Designing a minibinder against a Tox-MPTase3 domain

The target is a Tox-MPTase3 domain-containing protein from Rhodobacterales.

Target sequence: MEFGYNMKKDYPRCTTFLQGDLPTMVYDQKAFEAFKKHGEMSDELAKKTLRIGAPPTIRPAFLKEAHGKYYGAGSPKLKDTIFLSTELLAWYEFCEENRNDVLLRKYMLIKTMHEMVHWGDEQDGVDQAPEEGEEFEKEACGYYLFFYRAWAERTEREFRRRFPRAVK

Starting binder: NLDKDMLISNLQSILFSKGKERKKKVVKQVDSYKDSAKTDEDKKLIADMLKRVKKIKDEKEAKKEIRKVIKELKQ

Every structure and binding outcome here is a computed prediction, with no measurement behind it.

Our template, the best design so far, is initially the starting binder. Its Leu2, in helix 1, has no lasting contact with the target. What is your verdict on L2E: tighter, looser, or the same?

Prediction: Much looser. This candidate cannot be placed reliably on the target, and the contacts do not explain why.

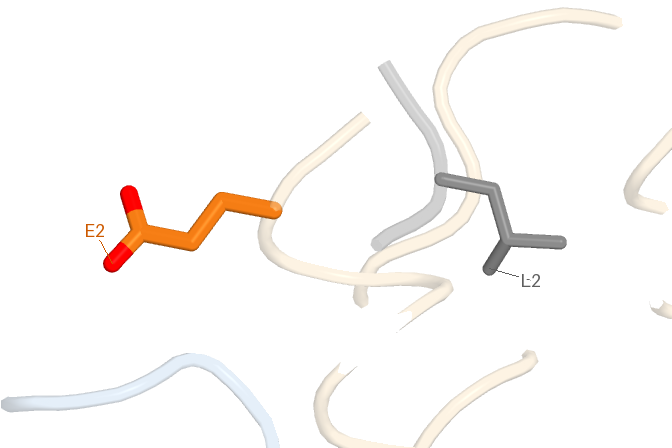
L2E overlaid on the template's pose, old side chain gray and new orange, with no target residue (blue in other close-ups) near enough to draw. Throughout, dashed lines are the polar contacts of just the one model drawn; some don't hold up in repeat predictions, and the text doesn't count them.

Binder Tyr33, in helix 2, rests against target Tyr143. How would binding shift with Y33L?

Prediction: It would likely weaken. No convincing complex forms, perhaps because this template relies on an aromatic partner for target Tyr143.

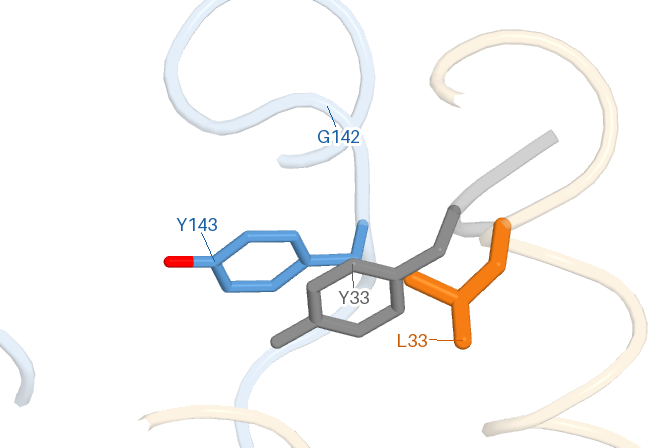
Y33L beside target Gly142 and Tyr143.

Next door, binder Ser32 lies against target Tyr143 and Tyr144 and hydrogen-bonds to the latter's backbone. Does S32L damage the interface?

Prediction: Yes, binding likely suffers badly, and the binder's position becomes uncertain. Leucine has no hydroxyl to offer and is probably too bulky so close to the target backbone.

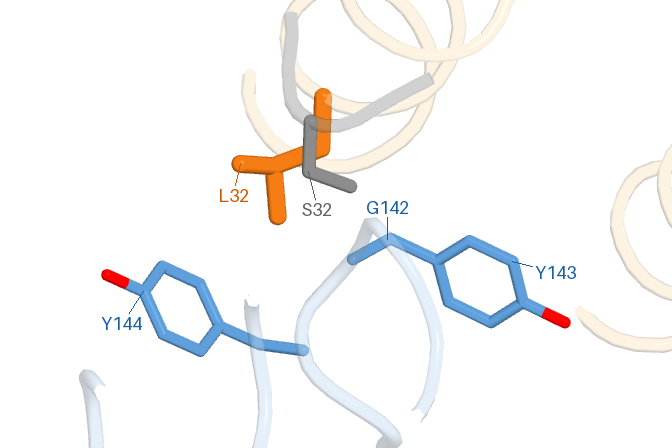
S32L with target Gly142, Tyr143 and Tyr144.

A turn further along, binder Ser36 only grazes target Gly142 and Tyr143. Does S36A improve binding, or is it a liability?

Prediction: It is a serious liability, leaving no dependable pose. Such faint contacts hardly account for so large a loss. The starting binder remains our template.

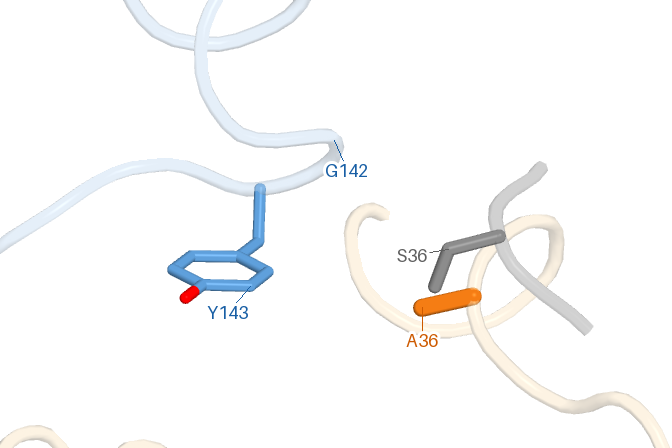
S36A near target Gly142 and Tyr143.

Now combine the swaps at binder Leu2 and Ser36 with one at Ala47, a helix 3 residue that does not engage the target. How does L2E/S36A/A47L look for binding?

Prediction: Very promising; binding improves greatly, and this becomes the template. The binder shifts, so that Asp5 meets target Leu103, while Asn10 adds a hydrogen bond to the target's Tyr144 backbone and leans on its Phe146. Binder Ser13 gives up contacts with target Phe147 and Tyr148.

Among the swapped residues, only Glu2 even brushes the target, at Val102 and Leu103, so the benefit is probably indirect. We cannot credit A47L, which is never tried alone.

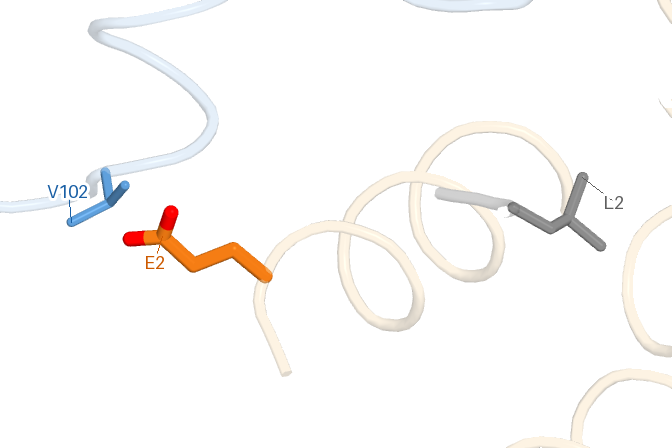
L2E near target Val102, with the old binder overlaid on the new pose.

In this template, Tyr33 only skims target Tyr143, and Met49 in helix 3 has no regular target partner. How does Y33L/M49V fare?

Prediction: It fares far worse, with no trustworthy complex. Valine suits helices poorly, but we cannot divide the blame between the swaps.

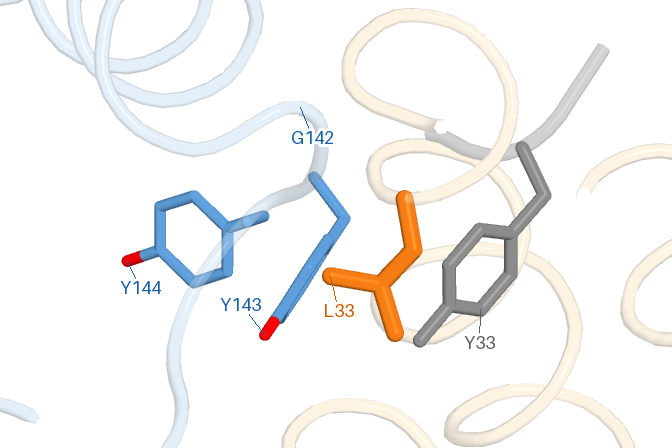
Y33L overlaid on the template's pose, with target Gly142, Tyr143 and Tyr144.

Binder Gln12 in helix 1 touches target Tyr148, and Lys25 in helix 2 lies against target Phe146. Is Q12E/K25Q tighter, looser, or the same?

Prediction: Much looser, with no clear placement. Both swaps make the binder more negative, and glutamine shortens the hydrocarbon stretch that lysine offers a ring. Either effect could matter.

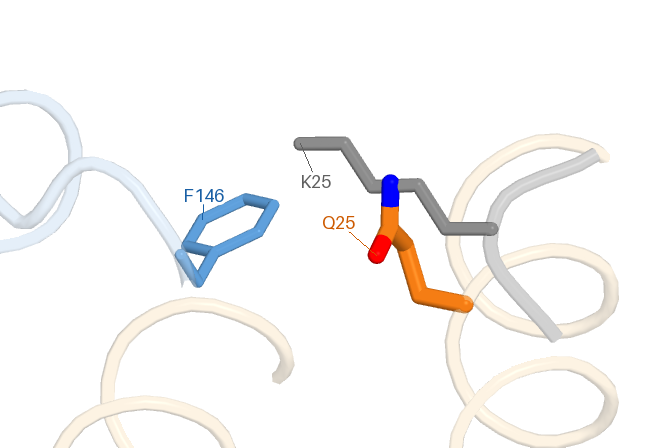
K25Q beside target Phe146.

Binder Gln29, in helix 2, hydrogen-bonds to the target's Tyr144 backbone and touches its Phe146, while binder Gln12 still meets target Tyr148. How would binding shift with Q12F/Q29F?

Prediction: It would probably strengthen, and we carry both swaps forward. Phe12 stays against target Tyr148, and Phe29 contacts target Tyr143 and Phe146. Binder Asp3 and Leu7 gain backbone hydrogen bonds to target Tyr143, although Asp3's earlier bond goes, as does a salt bridge from binder Asp31 to target Lys138. Added rings plausibly suit this aromatic loop, but neither swap is isolated.

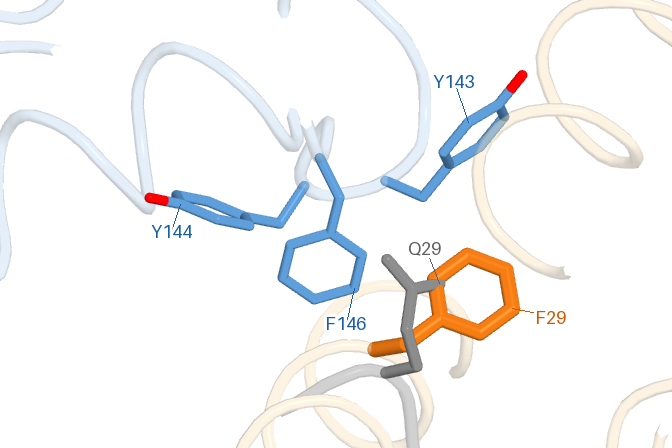
Q29F among target Tyr143, Tyr144 and Phe146.

With those phenylalanines in place, binder Tyr33 again rests on target Tyr143. Does Y33L damage this interface?

Prediction: No, it likely benefits binding, and it joins the template. Leu33 keeps the contact with target Tyr143, which gains a hydrogen bond from binder Asp3 and packing from Lys43, while losing its bond to Leu7 and its contact with Asn10. Why does a previously harmful swap help? Perhaps binder Phe29 now supplies the aromatic partner, so that a smaller neighbor fits better.

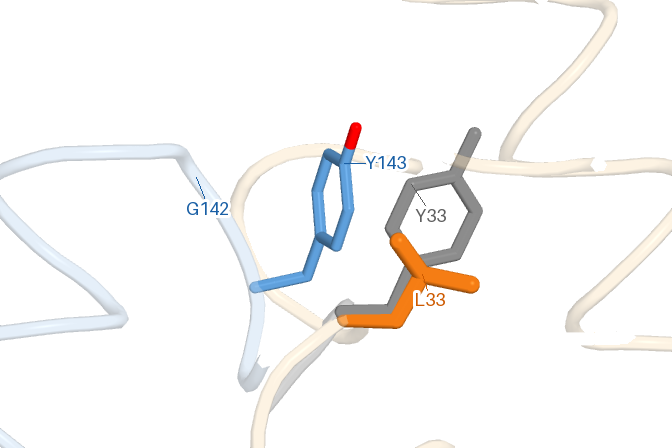
Y33L next to target Gly142 and Tyr143.

Binder Phe12 sits on target Tyr148, Phe29 spans target Tyr143 and Phe146, and Ile46 in helix 3 makes no persistent target contact. Is F12N/F29M/I46V an improvement or a liability?

Prediction: Neither; it is roughly neutral, so the template stays. Asn12 and Met29 keep the same partners, while bonds around target Tyr143 rearrange. Apparently neither ring is indispensable here, and methionine may provide enough nonpolar surface.

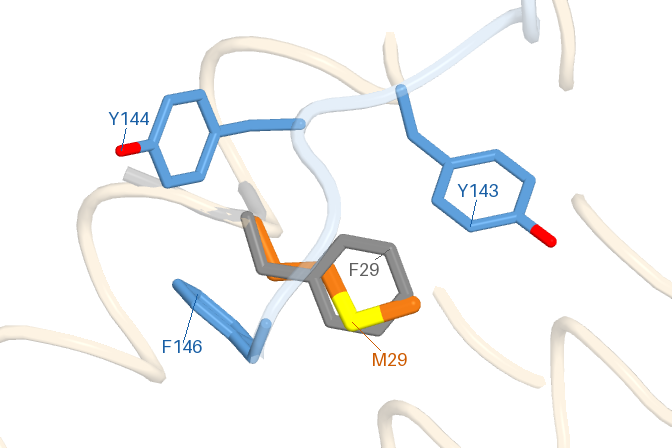
F29M with target Tyr143, Tyr144 and Phe146.

Return to binder Lys25, which lies against target Phe146. How does K25F look?

Prediction: Poor; binding deteriorates sharply. Phe25 still meets target Phe146, and binder Glu2 loses target Val102, which explains little. Lysine's charge or flexibility may matter more here than another ring.

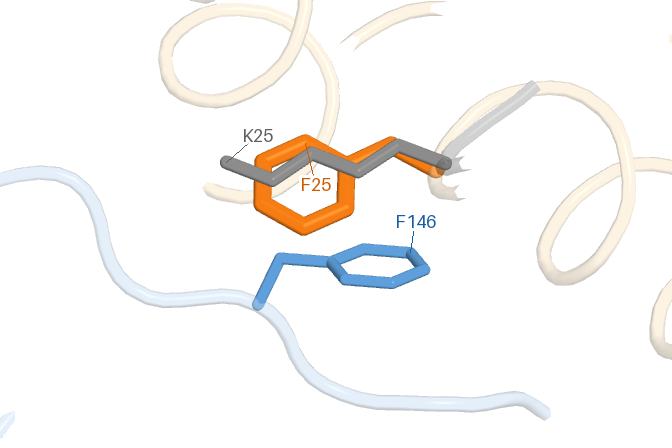
K25F against target Phe146.

Binder Leu7, in helix 1, touches target Tyr143. How does L7F fare against the template?

Prediction: It fares much worse. Phe7 keeps that contact and adds a backbone hydrogen bond, but binder Asp3 loses a bond to the same tyrosine, Glu2 leaves target Val102, and Ser13 trades target Phe146 for Tyr148. The larger side chain may nudge helix 1 out of position.

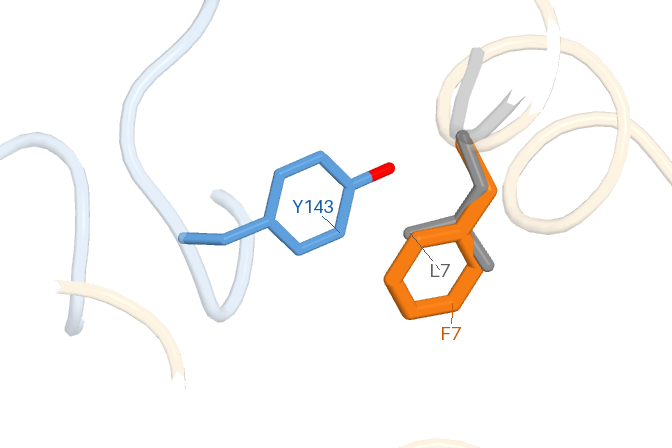
L7F beside target Tyr143.

Binder Asp5 in helix 1 rests on target Leu103. Lys28 in helix 2 forms a salt bridge with target Glu134 and lies along target Tyr144 and Phe146. What is your verdict on D5V/K28F?

Prediction: Far looser, with no settled pose. Phenylalanine cannot pair with glutamate's charge, a plausible cause, though the valine may contribute.

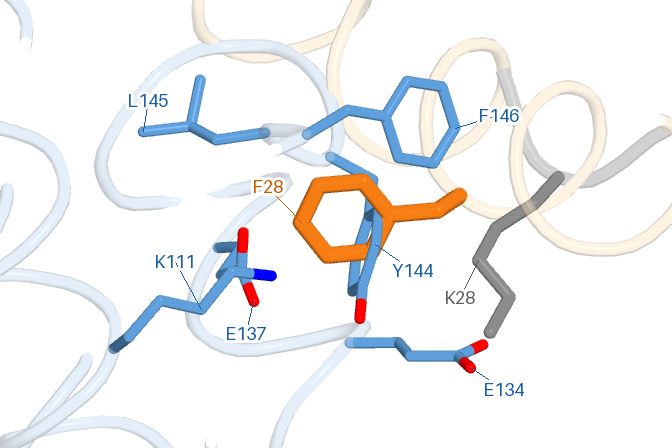
K28F overlaid on the template's pose, with target residues including Glu134, Tyr144 and Phe146.

Binder Asp5 meets target Leu103, Lys25 meets target Phe146, and Ser32 bonds to the target's Tyr144 backbone. How would binding shift with D5N/K25Q/S32Q?

Prediction: It would likely weaken greatly, and no reliable complex emerges. Glutamine can hydrogen-bond, yet like leucine it may be too large for position 32. The other swaps keep that explanation tentative.

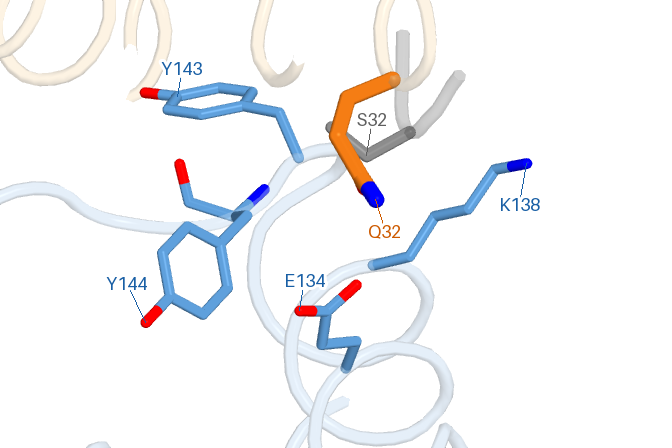
S32Q with target Glu134, Lys138, Tyr143 and Tyr144.

Binder Asn10, in helix 1, hydrogen-bonds to the target backbone at Tyr144 and Phe146. Leu33 touches target Tyr143, and Ala36 sits against target Gly142. Does N10F/L33F/A36I damage the interface?

Prediction: Yes, binding likely suffers severely, and the candidate finds no definite seat. Phenylalanine cannot reproduce asparagine's side-chain hydrogen bonds, and all three swaps add bulk that may crowd the target loop.

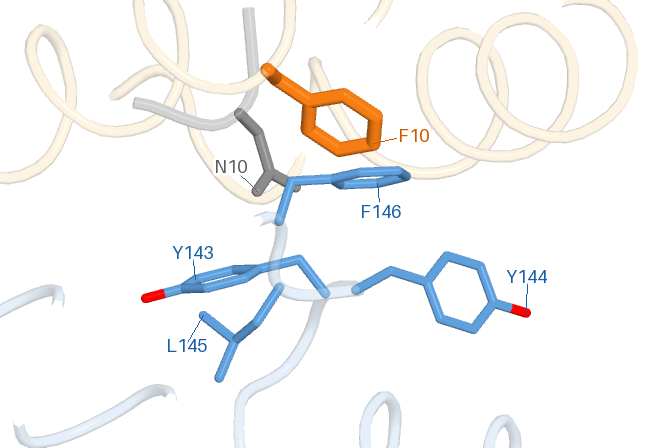
N10F along target Tyr143, Tyr144, Leu145 and Phe146.

Binder Glu2 contacts target Val102, Leu7 contacts target Tyr143, and Lys28 pairs with target Glu134. Does E2Y/L7F/K28R improve binding, or is it a liability?

Prediction: It is a major liability, with the bound arrangement unresolved. Arginine preserves the positive charge, and L7F is already costly alone, so we learn little about the other two swaps.

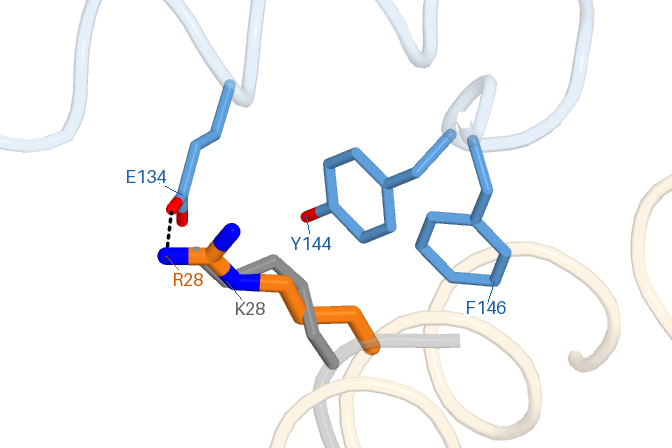
K28R near target Glu134, Tyr144 and Phe146.

Binder Asp31, in helix 2, just reaches target Lys138, while Leu7 leans on target Tyr143. How does L7H/D31W look?

Prediction: Poor; binding falls off steeply. Trp31 spreads over target Glu134, Glu135 and Lys138. His7 still touches target Tyr143, but that tyrosine loses binder Phe29 and its backbone bond with Asp3. A large ring on a charged patch may be poor compensation for disturbing the loop contacts.

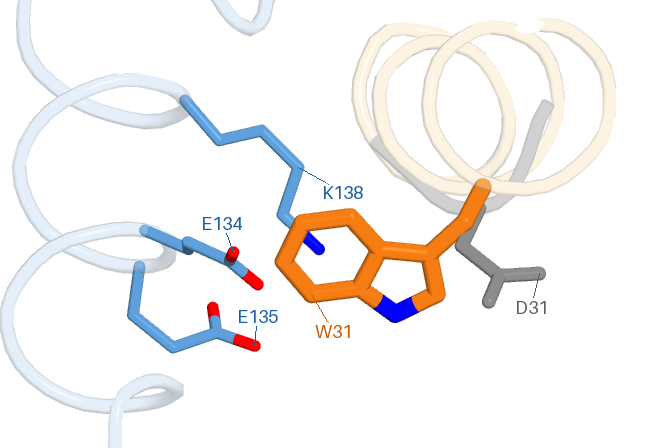
D31W against target Glu134, Glu135 and Lys138.

Binder Leu33 lies against target Tyr143. How does L33A fare?

Prediction: It fares far worse. Ala33 no longer holds the target, and helix 1 loses contacts with target Val102, Leu103 and Tyr143, although binder Asp31 gains target Lys138 and Tyr144. Alanine is probably too short to support the tyrosine, even with binder Phe29 nearby.

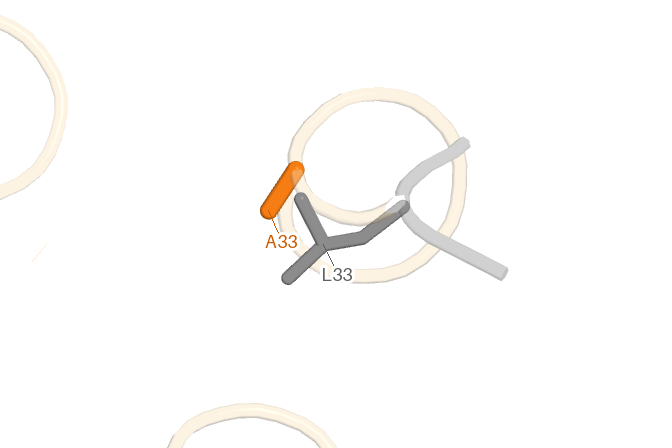
L33A with the old binder overlaid on the new pose and no target residue near enough to draw.

The best design overall is L2E/Q12F/Q29F/Y33L/S36A/A47L. It is predicted to bind far better than the starting binder, with a confidently modelled interface.

Final binder: NEDKDMLISNLFSILFSKGKERKKKVVKFVDSLKDAAKTDEDKKLILDMLKRVKKIKDEKEAKKEIRKVIKELKQ

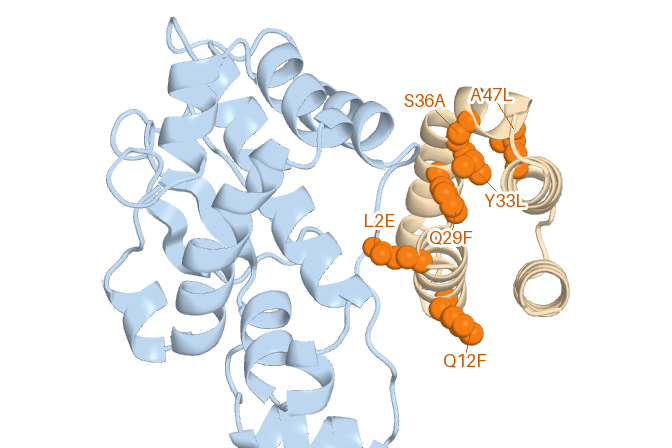
The final complex, target pale blue and binder pale orange, with side chains changed from the start as orange spheres.

So what does this target want? The predictions favor a binder whose first two helices hold the target loop from Gly142 to Tyr148, covering its rings while hydrogen-bonding to its backbone. Around target Tyr143, they favor leucine at binder position 7, phenylalanine or possibly methionine at 29, and, in the template carrying Phe12 and Phe29, leucine at 33. Binder Met6 reaches target Leu103 and Leu145, Ile14 meets target Phe146, and Phe12 and Phe16 cover target Tyr148, though position 12 appears tolerant.

Among polar residues, the favored binder keeps Asn10, Ser13 and a small Ser32 for the target backbone, and Asp3 for target Tyr143. It pairs Lys28 with target Glu134 and Asp35 with target Lys138, and retains Lys25 against target Phe146.

The predictions disfavor phenylalanine at binder positions 7 and 25, bulk at 32 and alanine at 33. Replacing Asn10 or Lys28 also looks risky, though that evidence comes only from combined swaps. They favor Glu2 and Ala36 in company with Leu47, but neither alone, so judge each swap in the template that will carry it.